Designing a nanobody against a Bacteroidota O-methyltransferase

The target is an O-methyltransferase from Bacteroidota. The site is a largely helical surface, together with nearby loops and the enzyme's C-terminal tail.

Target sequence: MSTLSDVIEKFCLVNSSPSGDVLKAVYRDTWVNVMYPQMVTNELQGRLLSMISMLVKPQRILETGTFTGYGTICLSAGLSADGRITTIEKNAELETRIRRNIELAGLTEKTELLLGDAKEILQQNFSEKILSFDIIYIDADKENYPAYLNLCWPLLKPGGVLMADNVFWGGKMLEENPKPTKETVGVRLFLTDAAALPWQSRTIIPVGDGLFFGIKSIND

Starting nanobody sequence: QVQLVESGGALVQPGGSLRLSCAASGRTSSIAVNRWYRQAPGKEREWVAYILTATGETLYEDSVKGRFTISRDDARNTVYLQMNSLKPEDTAVYYCAALVVSRSSALDYWGQGTQVTVSS

Predicted starting complex, target first:
């Protein structure tokens, strides 16, 4: 869900560089053929992710929550020549579709798709990857956002970028609710834990369903 | 490298008050966040209260807001949970937790828990 009015968002998109045929095809295929298609990355947010990637020129990208690969392709826009993106998806039924979309984008040789629970994968397989990633994008299950922050923070290089999607959680983060869902609590704790980490700078960008954006301090 | 020890759990009557303590030892200067959780029988552990070490900002789970107060004594490396107007629903094992951060780590440490029982 987007926090911008449809009028404002359309105005922004009309004045944006085109996403290109691959992203248009992936977006259309998701909406036509995949259950819960509204989970696909917001188009305006996708343009922002691509531009951040182009500025950073990352060697290594980590994404939690692949879905159909739209965000994966956006994040890859600035990958260096030898750069790689690791993306984690728990729903194995999406594997064939993700790989097809990655191939359509020309990213087969640059992408590592890991199938399984992102929390378990990060806990078990990433100890040798401390301070290795230039960009980390958190977009998996919201209940576990605090765990993802703790697991991903050590993996991020000094000066690296960490982003998390859905930090408005459809506006629920802006409400007082006596019985908040586990997802609402997870995002709330993510934001409070993020405030305790040594960022060079951090903010929330009001695009899509709210994008947390932090640059890790170069110094202690 | 941080150890947390809770104390102060007890049996109290409804409407009563109780103060829990969480004493921290080890490399306590690295603690960025202190939190309290509780776990009632047959239920999942749930967050109760939060305090940010650098600013003293606090946040409470809605069901305890106005009744519980988290605070910190820097000189004693101790975090408190003052619980007022206790209800039977507050019966749980209470755990303190600390988030310890550095450039290359972000780790949660947990205490062993202290039992609070609210019963007439």
């Amino acid at each position: 869900m987007s926090t911008l009015s449809d009028v404002i968002e359309k105005f922004c998109l009309v004045n944006s560089s085109p996403s290109g045929d691959v992203l248009k095809a992936v977006y259309r295929d998701t909406w036509v053929n995949v259950m819960y298609p509204q989970m696909v990355t917001n188009e305006l947010q996708g343009r922002l992710l691509s531009m951040i990637s182009m500025l950073v020129k990352p060697q290594r990208i980590l994404e939690t929550g692949t879905f159909t690969g739209y965000g994966t392709i956006c994040l890859s826009a600035g990958l260096s020549a030898d750069g790689r993106i690791t993306t984690i998806e728990k729903n194995a039924e999406l594997e064939t579709r993700i790989r097809r979309n990655i191939e359509l984008a020309g990213l087969t040789e640059k992408t590592e798709l890991l199938l399984g629970d992102a929390k378990e994968i990060l806990q078990q397989n990433f100890s040798e990857k401390i301070l290795s990633f230039d960009i980390i994008y958190i977009d998996a299950d919201k209940e576990n956002y605090p765990a993802y922050l703790n697991l991903c923070w050590p993996l991020l290089k000094p000066g690296g970028v960490l982003m998390a999607d859905n930090v408005f959680w459809g506006g629920k983060m802006l409400e007082e609710n006596p019985k908040p869902t586990k997802e609402t609590v997870g995002v709330r704790l993510f934001l409070t834990d993020a405030a305790a980490l040594p960022w060079q700078s951090r903010t929330i960008i009001p695009v899509g369903d709210g994008l947390f954006f932090g640059i890790k301090s170069i110094n202690d | 490298q941080v150890q947390l020890v809770e104390s102060g759990g007890a049996l109290v009557q409804p409407g009563g008050s109780l103060r829990l303590s969480c004493a921290a030892s080890g490399r306590t200067s690295s603690i960025a966040v202190n939190r309290w959780y509780r776990q009632a029988p047959g239920k999942e552990r749930e967050w109760v209260a939060y305090i940010l070490t650098a600013t003293g900002e606090t946040l409470y789970e809605d069901s305890v807001k106005g009744r519980f107060t988290i605070s910190r004594d820097d000189a004693r490396n101790t975090v408190y949970l003052q619980m007022n107007s206790l209800k039977p629903e507050d019966t749980a094992v209470y755990y303190c937790a600390a988030l310890v951060v550095s450039r290359s780590s972000a780790l949660d440490y947990w205490g062993q828990g202290t039992q609070v029982t609210v019963s007439s």

All structures and outcomes here are computed predictions, and none has been checked by measurement. Residues are numbered sequentially along each chain, without an antibody scheme. Every replacement is in the binder, and each variant is built on and compared with the template, the best design so far.

1. Where does a variant with Ala32 to Leu and Leu99 to Gly stand against the starting template? Far behind in predicted binding, with no reliable placement on the target. In the template, Ala32 in CDR1 grazes target Ala196, and Leu99 in CDR3 rests against target Asp193. Crowding at the first position or lost support at the second could be responsible.

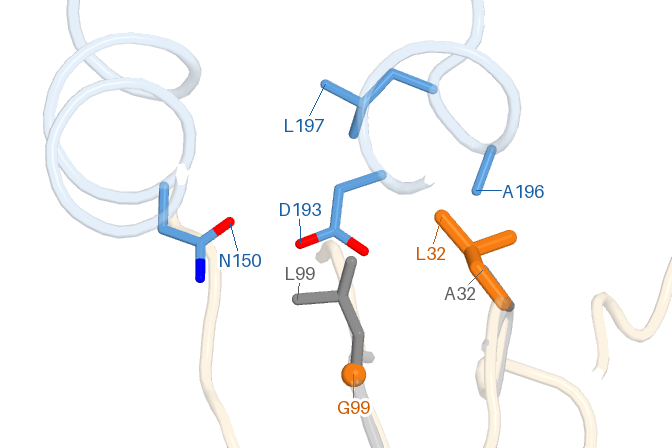
Ala32 to Leu and Leu99 to Gly are laid onto the template's pose near target Asp193 and Ala196, with old side chains gray, new ones orange and target residues blue. Throughout, dashed lines are the polar contacts of just the one model drawn; some don't hold up in repeat predictions, and the text doesn't count them.

2. Imagine Ser104 to Thr and Ser105 to Tyr, both in CDR3: how would affinity compare? It is predicted to be higher, and this becomes the template. Ser104 only brushes target Ile130 and Pro154, whereas threonine, with its extra methyl group, settles against hydrophobic target Leu131. Position 105 stays marginal beside target Trp153 and Pro154, and binder Arg103 gains contact with target Asp220. The contacts point to threonine, but neither replacement is tested alone.

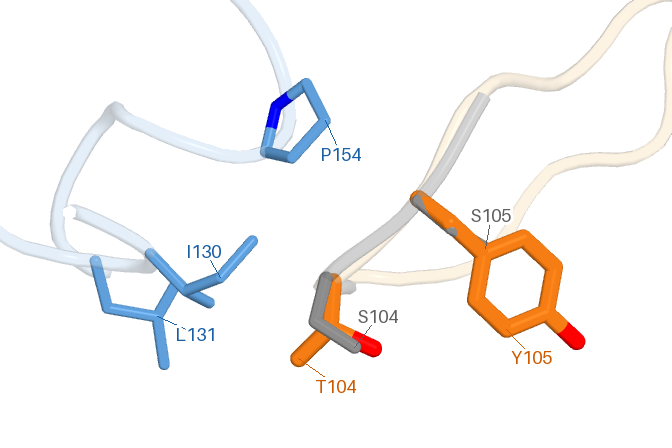
Ser104 to Thr and Ser105 to Tyr appear with target Ile130, Leu131 and Pro154.

3. Is it true that Ala32 to Met with Thr104 to Leu would impair recognition? Yes, severely, in the prediction, and no dependable complex emerges. Both add bulk, one beside target Ala196 and the other where threonine meets target Leu131. Both variants that enlarge Ala32 fare this way, suggesting limited room there.

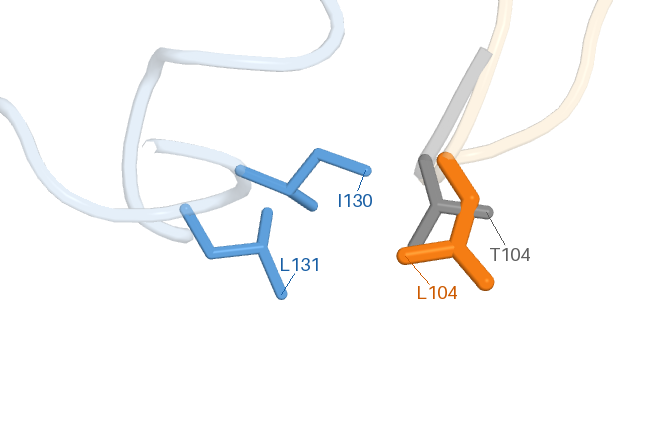
Thr104 to Leu is shown beside target Ile130 and Leu131.

4. Can Leu52 to Asn in CDR2, with Asp108 to Thr in CDR3, be regarded as beneficial? Yes, modelled binding improves, and both are kept. Position 52 goes from resting on target Ala196 to skimming it and Ala195, while position 108 loses its hydrogen bond to target Asn150. Binder Arg35, however, now lies against target Leu189 and hydrogen-bonds to its backbone and to target Thr192. Looser contact at these two positions may let the helix seat better.

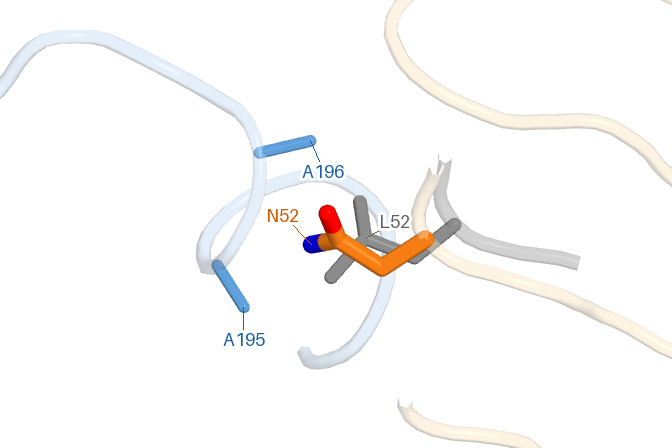
Leu52 to Asn is shown beside target Ala195 and Ala196.

5. Which direction does binding move with Asn52 to Ile and Leu107 to Tyr? Sharply downward, as predicted. Light contact at position 52 shifts from target Ala195 and Ala196 to Thr192 and Ala195, and neither residue at CDR3 position 107 steadily touches the target. Binder Tyr50 loses its hydrogen bond to the backbone of target Thr192, which may contribute.

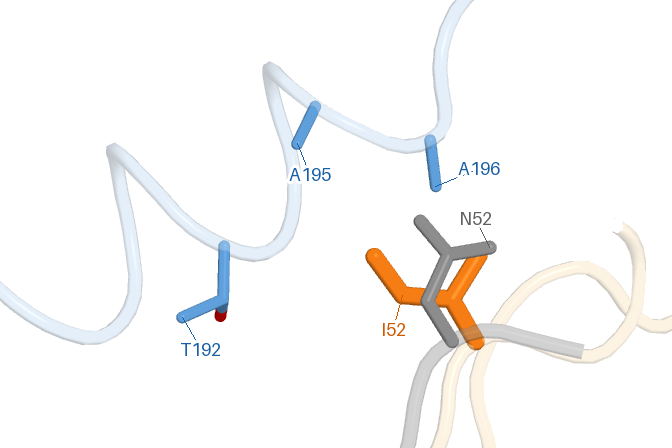
Asn52 to Ile appears with target Thr192, Ala195 and Ala196.

6. How does Asn52 to Ile fare when paired with Thr104 to Ser? It probably underperforms the template by a wide margin. Isoleucine sits closer against target Ala195, but serine gives up threonine's snug fit on target Ile130 and Leu131, and binder Arg35 no longer rests on target Leu189. Either replacement could carry the cost.

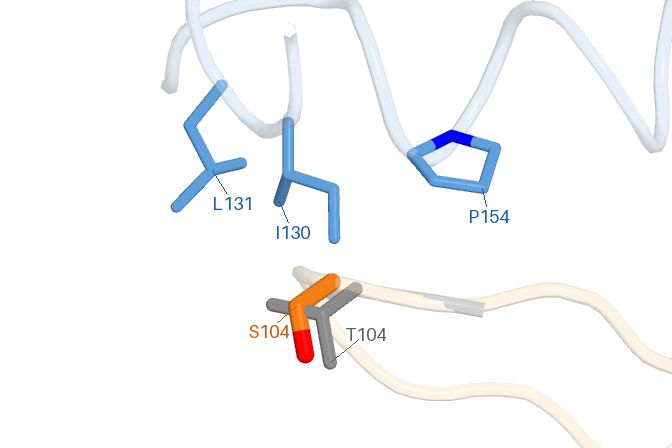
Thr104 to Ser appears with target Ile130, Leu131 and Pro154.

7. Where do Thr53 to Val in CDR2 and Arg103 to Leu in CDR3 leave the binder? Ahead in predicted binding, so both enter the template. Leu103 gives up arginine's salt bridge to target Asp220 but keeps the backbone hydrogen bond to target Lys216, and spreads over target Pro198, Lys216, Ser217, Asn219 and Asp220. Binder Thr104 slips off target Ile130. Position 53 has no lasting contact either way, though it could act indirectly.

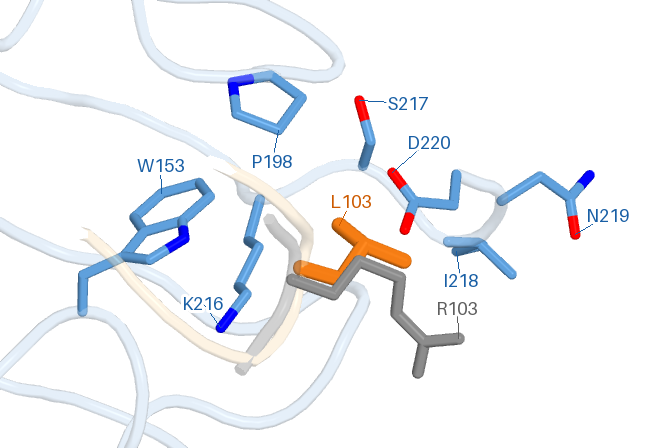
Arg103 to Leu is shown with target Pro198 and Lys216 through Asp220.

8. Suppose a variant differs only by Val33 to Ile and Tyr105 to Ser: how would its affinity compare? It is expected to be much lower, and its position on the target is uncertain. In the template, Val33 in CDR1 lightly meets target Thr192 and Ala196, as Tyr105 does target Trp153 and Pro154. Such faint contacts explain little, though extra bulk in CDR1 is again a suspect.

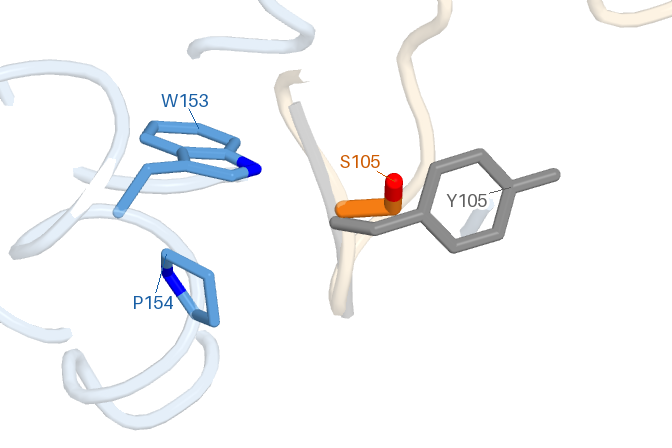
Tyr105 to Ser is shown beside target Trp153 and Pro154.

9. Would Asn52 to Phe with Tyr105 to Ser impair recognition? Yes, the predicted loss is large. Phenylalanine covers target Thr192, Ala195 and Ala196, where asparagine makes little contact, and position 105 stays peripheral. Binder Asp62 loses contact with target Asn177, and binder Leu103 with target Pro198, although a like-charge encounter between binder Glu44 and target Glu143 also disappears. The ring may shift how the whole binder sits.

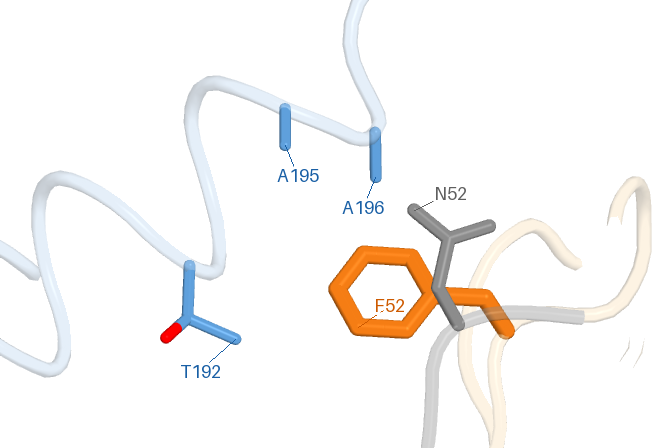
Asn52 to Phe appears with target Thr192, Ala195 and Ala196.

10. Can Arg35 to Lys in CDR1, with Glu57 to Asp in CDR2, be counted as helpful? Yes, computed binding improves, and both carry forward. Lysine keeps the salt bridge to target Asp193 without arginine's contact on target Leu189, suggesting that charge is what matters here. Position 57 has no steady partner before or after, so the contacts leave the gain unexplained.

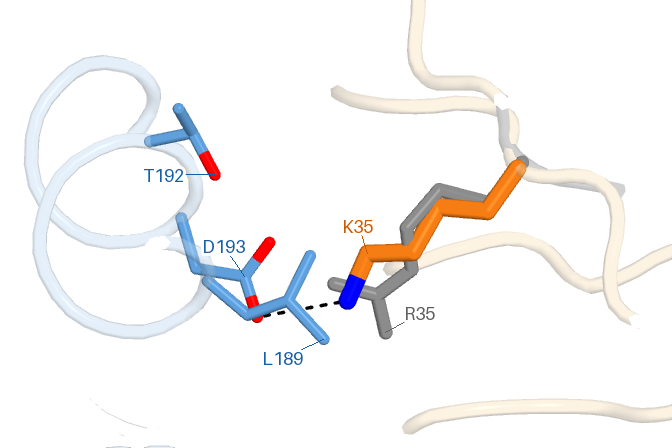
Arg35 to Lys appears with target Leu189, Thr192 and Asp193.

11. Which way does binding move with Tyr50 to His in CDR2 and Ser102 to Thr in CDR3? Downward, in the model. Histidine still leans on target Thr192 but trades the hydrogen bond to its backbone for one to target Asp193. Position 102 keeps its backbone bond to target Trp153, which binder Val101 now also contacts, while binder Leu103 leaves target Ser217. The exchanged hydrogen bond may be a poor substitute.

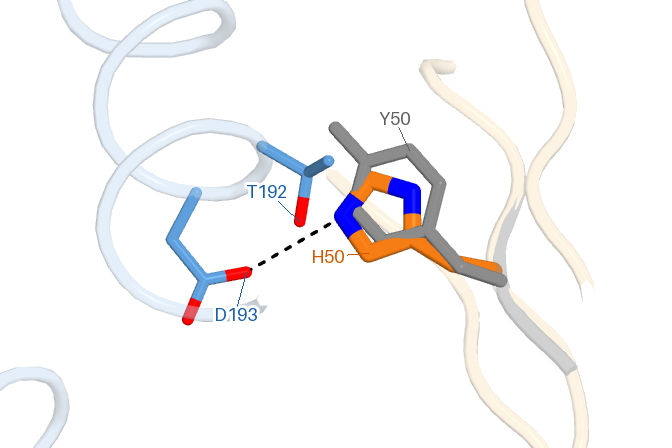
Tyr50 to His is shown beside target Thr192 and Asp193.

12. How do Asn52 to Trp and Tyr105 to Trp affect the binder? It probably falls far short of the template. Trp52 presses on target Ala195 and Ala196, Trp105 remains loosely beside target Trp153 and Pro154, and binder Thr104 loses target Leu131. Once more, closer contact at position 52 accompanies a loss elsewhere.

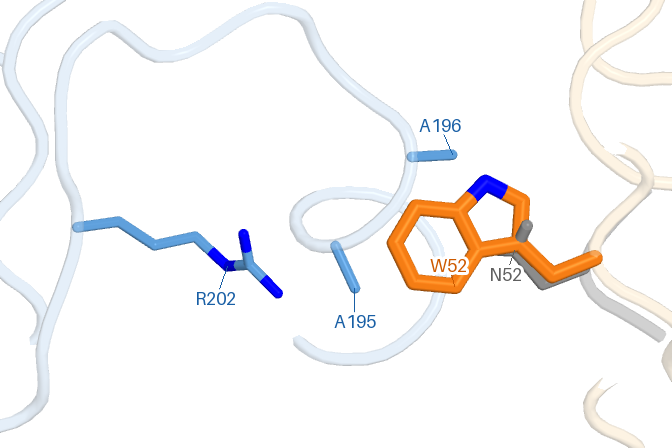
Asn52 to Trp appears with target Ala195, Ala196 and Arg202.

13. Where does a variant with Val33 to Asn and Tyr50 to Gln stand? Far behind in predicted binding. Position 33 still only skims the target helix. Glutamine touches and hydrogen-bonds to target Thr192, but tyrosine's bond to that residue's backbone is gone. Binder Leu59 and Asp62 also lose their hold on target Arg188 and Asn177, respectively. The aromatic ring, the valine or both may help position this face.

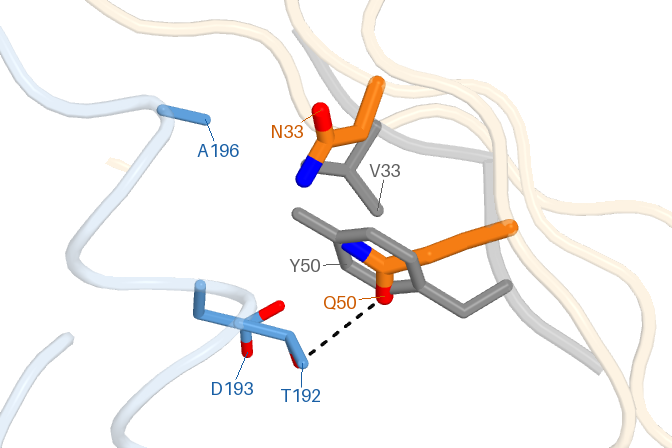
Tyr50 to Gln and Val33 to Asn appear with target Thr192, Asp193 and Ala196.

14. Imagine Leu103 to Arg with Tyr105 to Ser: how would affinity compare? It is predicted to be roughly unchanged, and the template stays. Arginine keeps the backbone bond to target Lys216 and contact with target Asp220 but covers less of the tail, while serine, like tyrosine, grazes target Trp153 and Pro154. Unless the effects cancel, both positions are tolerant, which casts suspicion on Ile33 and Phe52 in variants 8 and 9.

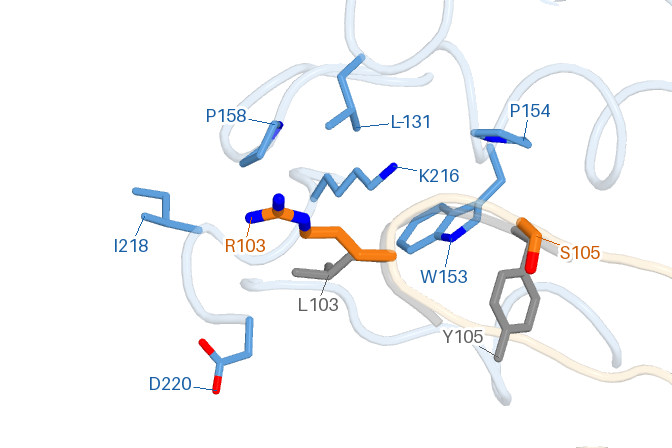
Leu103 to Arg and Tyr105 to Ser appear with target Trp153, Pro154, Lys216 and Asp220.

15. Is it true that Tyr105 to Ile with Ala106 to Tyr, both in CDR3, would impair recognition? Yes, greatly, according to the prediction. Ala106 nestles against target Asn150 and Trp153, and tyrosine additionally reaches target Leu149, Pro154 and Leu197. Ile105 brushes only target Trp153, and binder Asp62 gains target Pro178. The added contacts may reflect a ring wedged into a space suited to alanine.

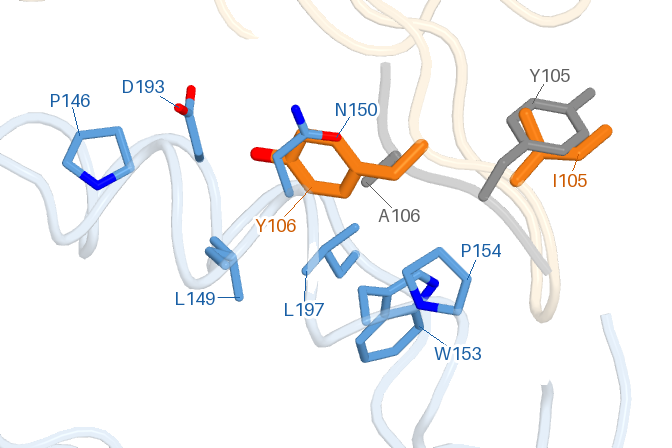
Ala106 to Tyr and Tyr105 to Ile appear with target Leu149, Asn150, Trp153, Pro154 and Leu197.

16. Can Thr104 to Ser with Ala106 to Leu be regarded as beneficial? No, it is predicted to be strongly detrimental. Leucine adds target Leu149 and Leu197 to alanine's contacts, but serine loosens the fit on target Leu131, and binder Asp62 leaves target Glu176. Both the missing methyl group and the bulk at position 106 are plausible causes.

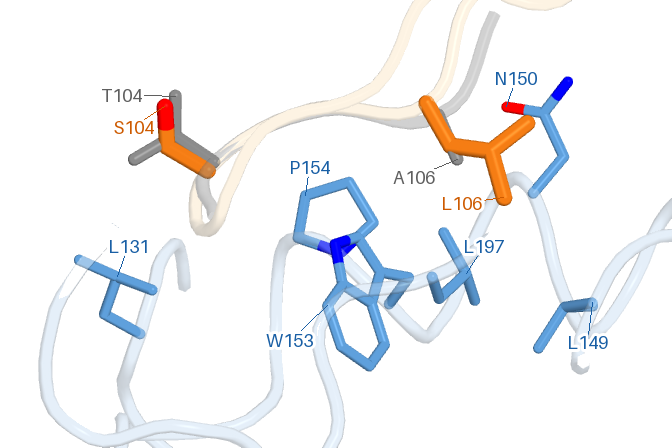
Ala106 to Leu and Thr104 to Ser appear with target Leu131, Leu149, Asn150, Trp153 and Leu197.

The best design overall is variant 10, which carries Lys35, Asn52, Val53, Asp57, Leu103, Thr104, Tyr105 and Thr108. Its predicted binding is far better than the starting nanobody's, and its interface is modelled with confidence.

Final sequence: QVQLVESGGALVQPGGSLRLSCAASGRTSSIAVNKWYRQAPGKEREWVAYINVATGDTLYEDSVKGRFTISRDDARNTVYLQMNSLKPEDTAVYYCAALVVSLTYALTYWGQGTQVTVSS

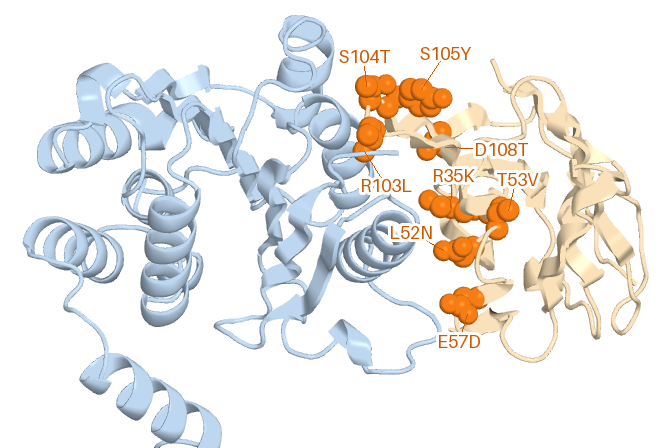
The final complex shows the target in pale blue and the binder in pale orange, with side chains that differ from the start as orange spheres.

What does this target want from a binder? Along the central helix, the predictions favor a positive charge at binder position 35 facing target Asp193, and tyrosine at 50 bonding to the backbone of target Thr192. Hydrophobic binder residues Trp47, Leu59, Leu99 and Val101 cover the target from Val185 to Leu197. The framework adds salt bridges, from Glu44 to target Lys182 and from Lys65 to target Glu176, though neither is varied.

In CDR3, the favored design uses backbone hydrogen bonds from positions 102 and 103 to target Trp153 and Lys216, threonine at 104 against target Leu131, and a small alanine at 106 against target Asn150 and Trp153. Binder Thr108 also hydrogen-bonds to target Asn150 in the final model. The side chains at 103 and 105 appear more negotiable.

The predictions favor compact, polar asparagine at binder position 52 over hydrophobic or aromatic residues. They discourage enlarging Ala32 or Ala106 and replacing Val33, Tyr50 or Thr104, although each of these preferences is inferred from paired replacements. On this surface, added bulk that makes more local contact often comes with weaker predicted binding.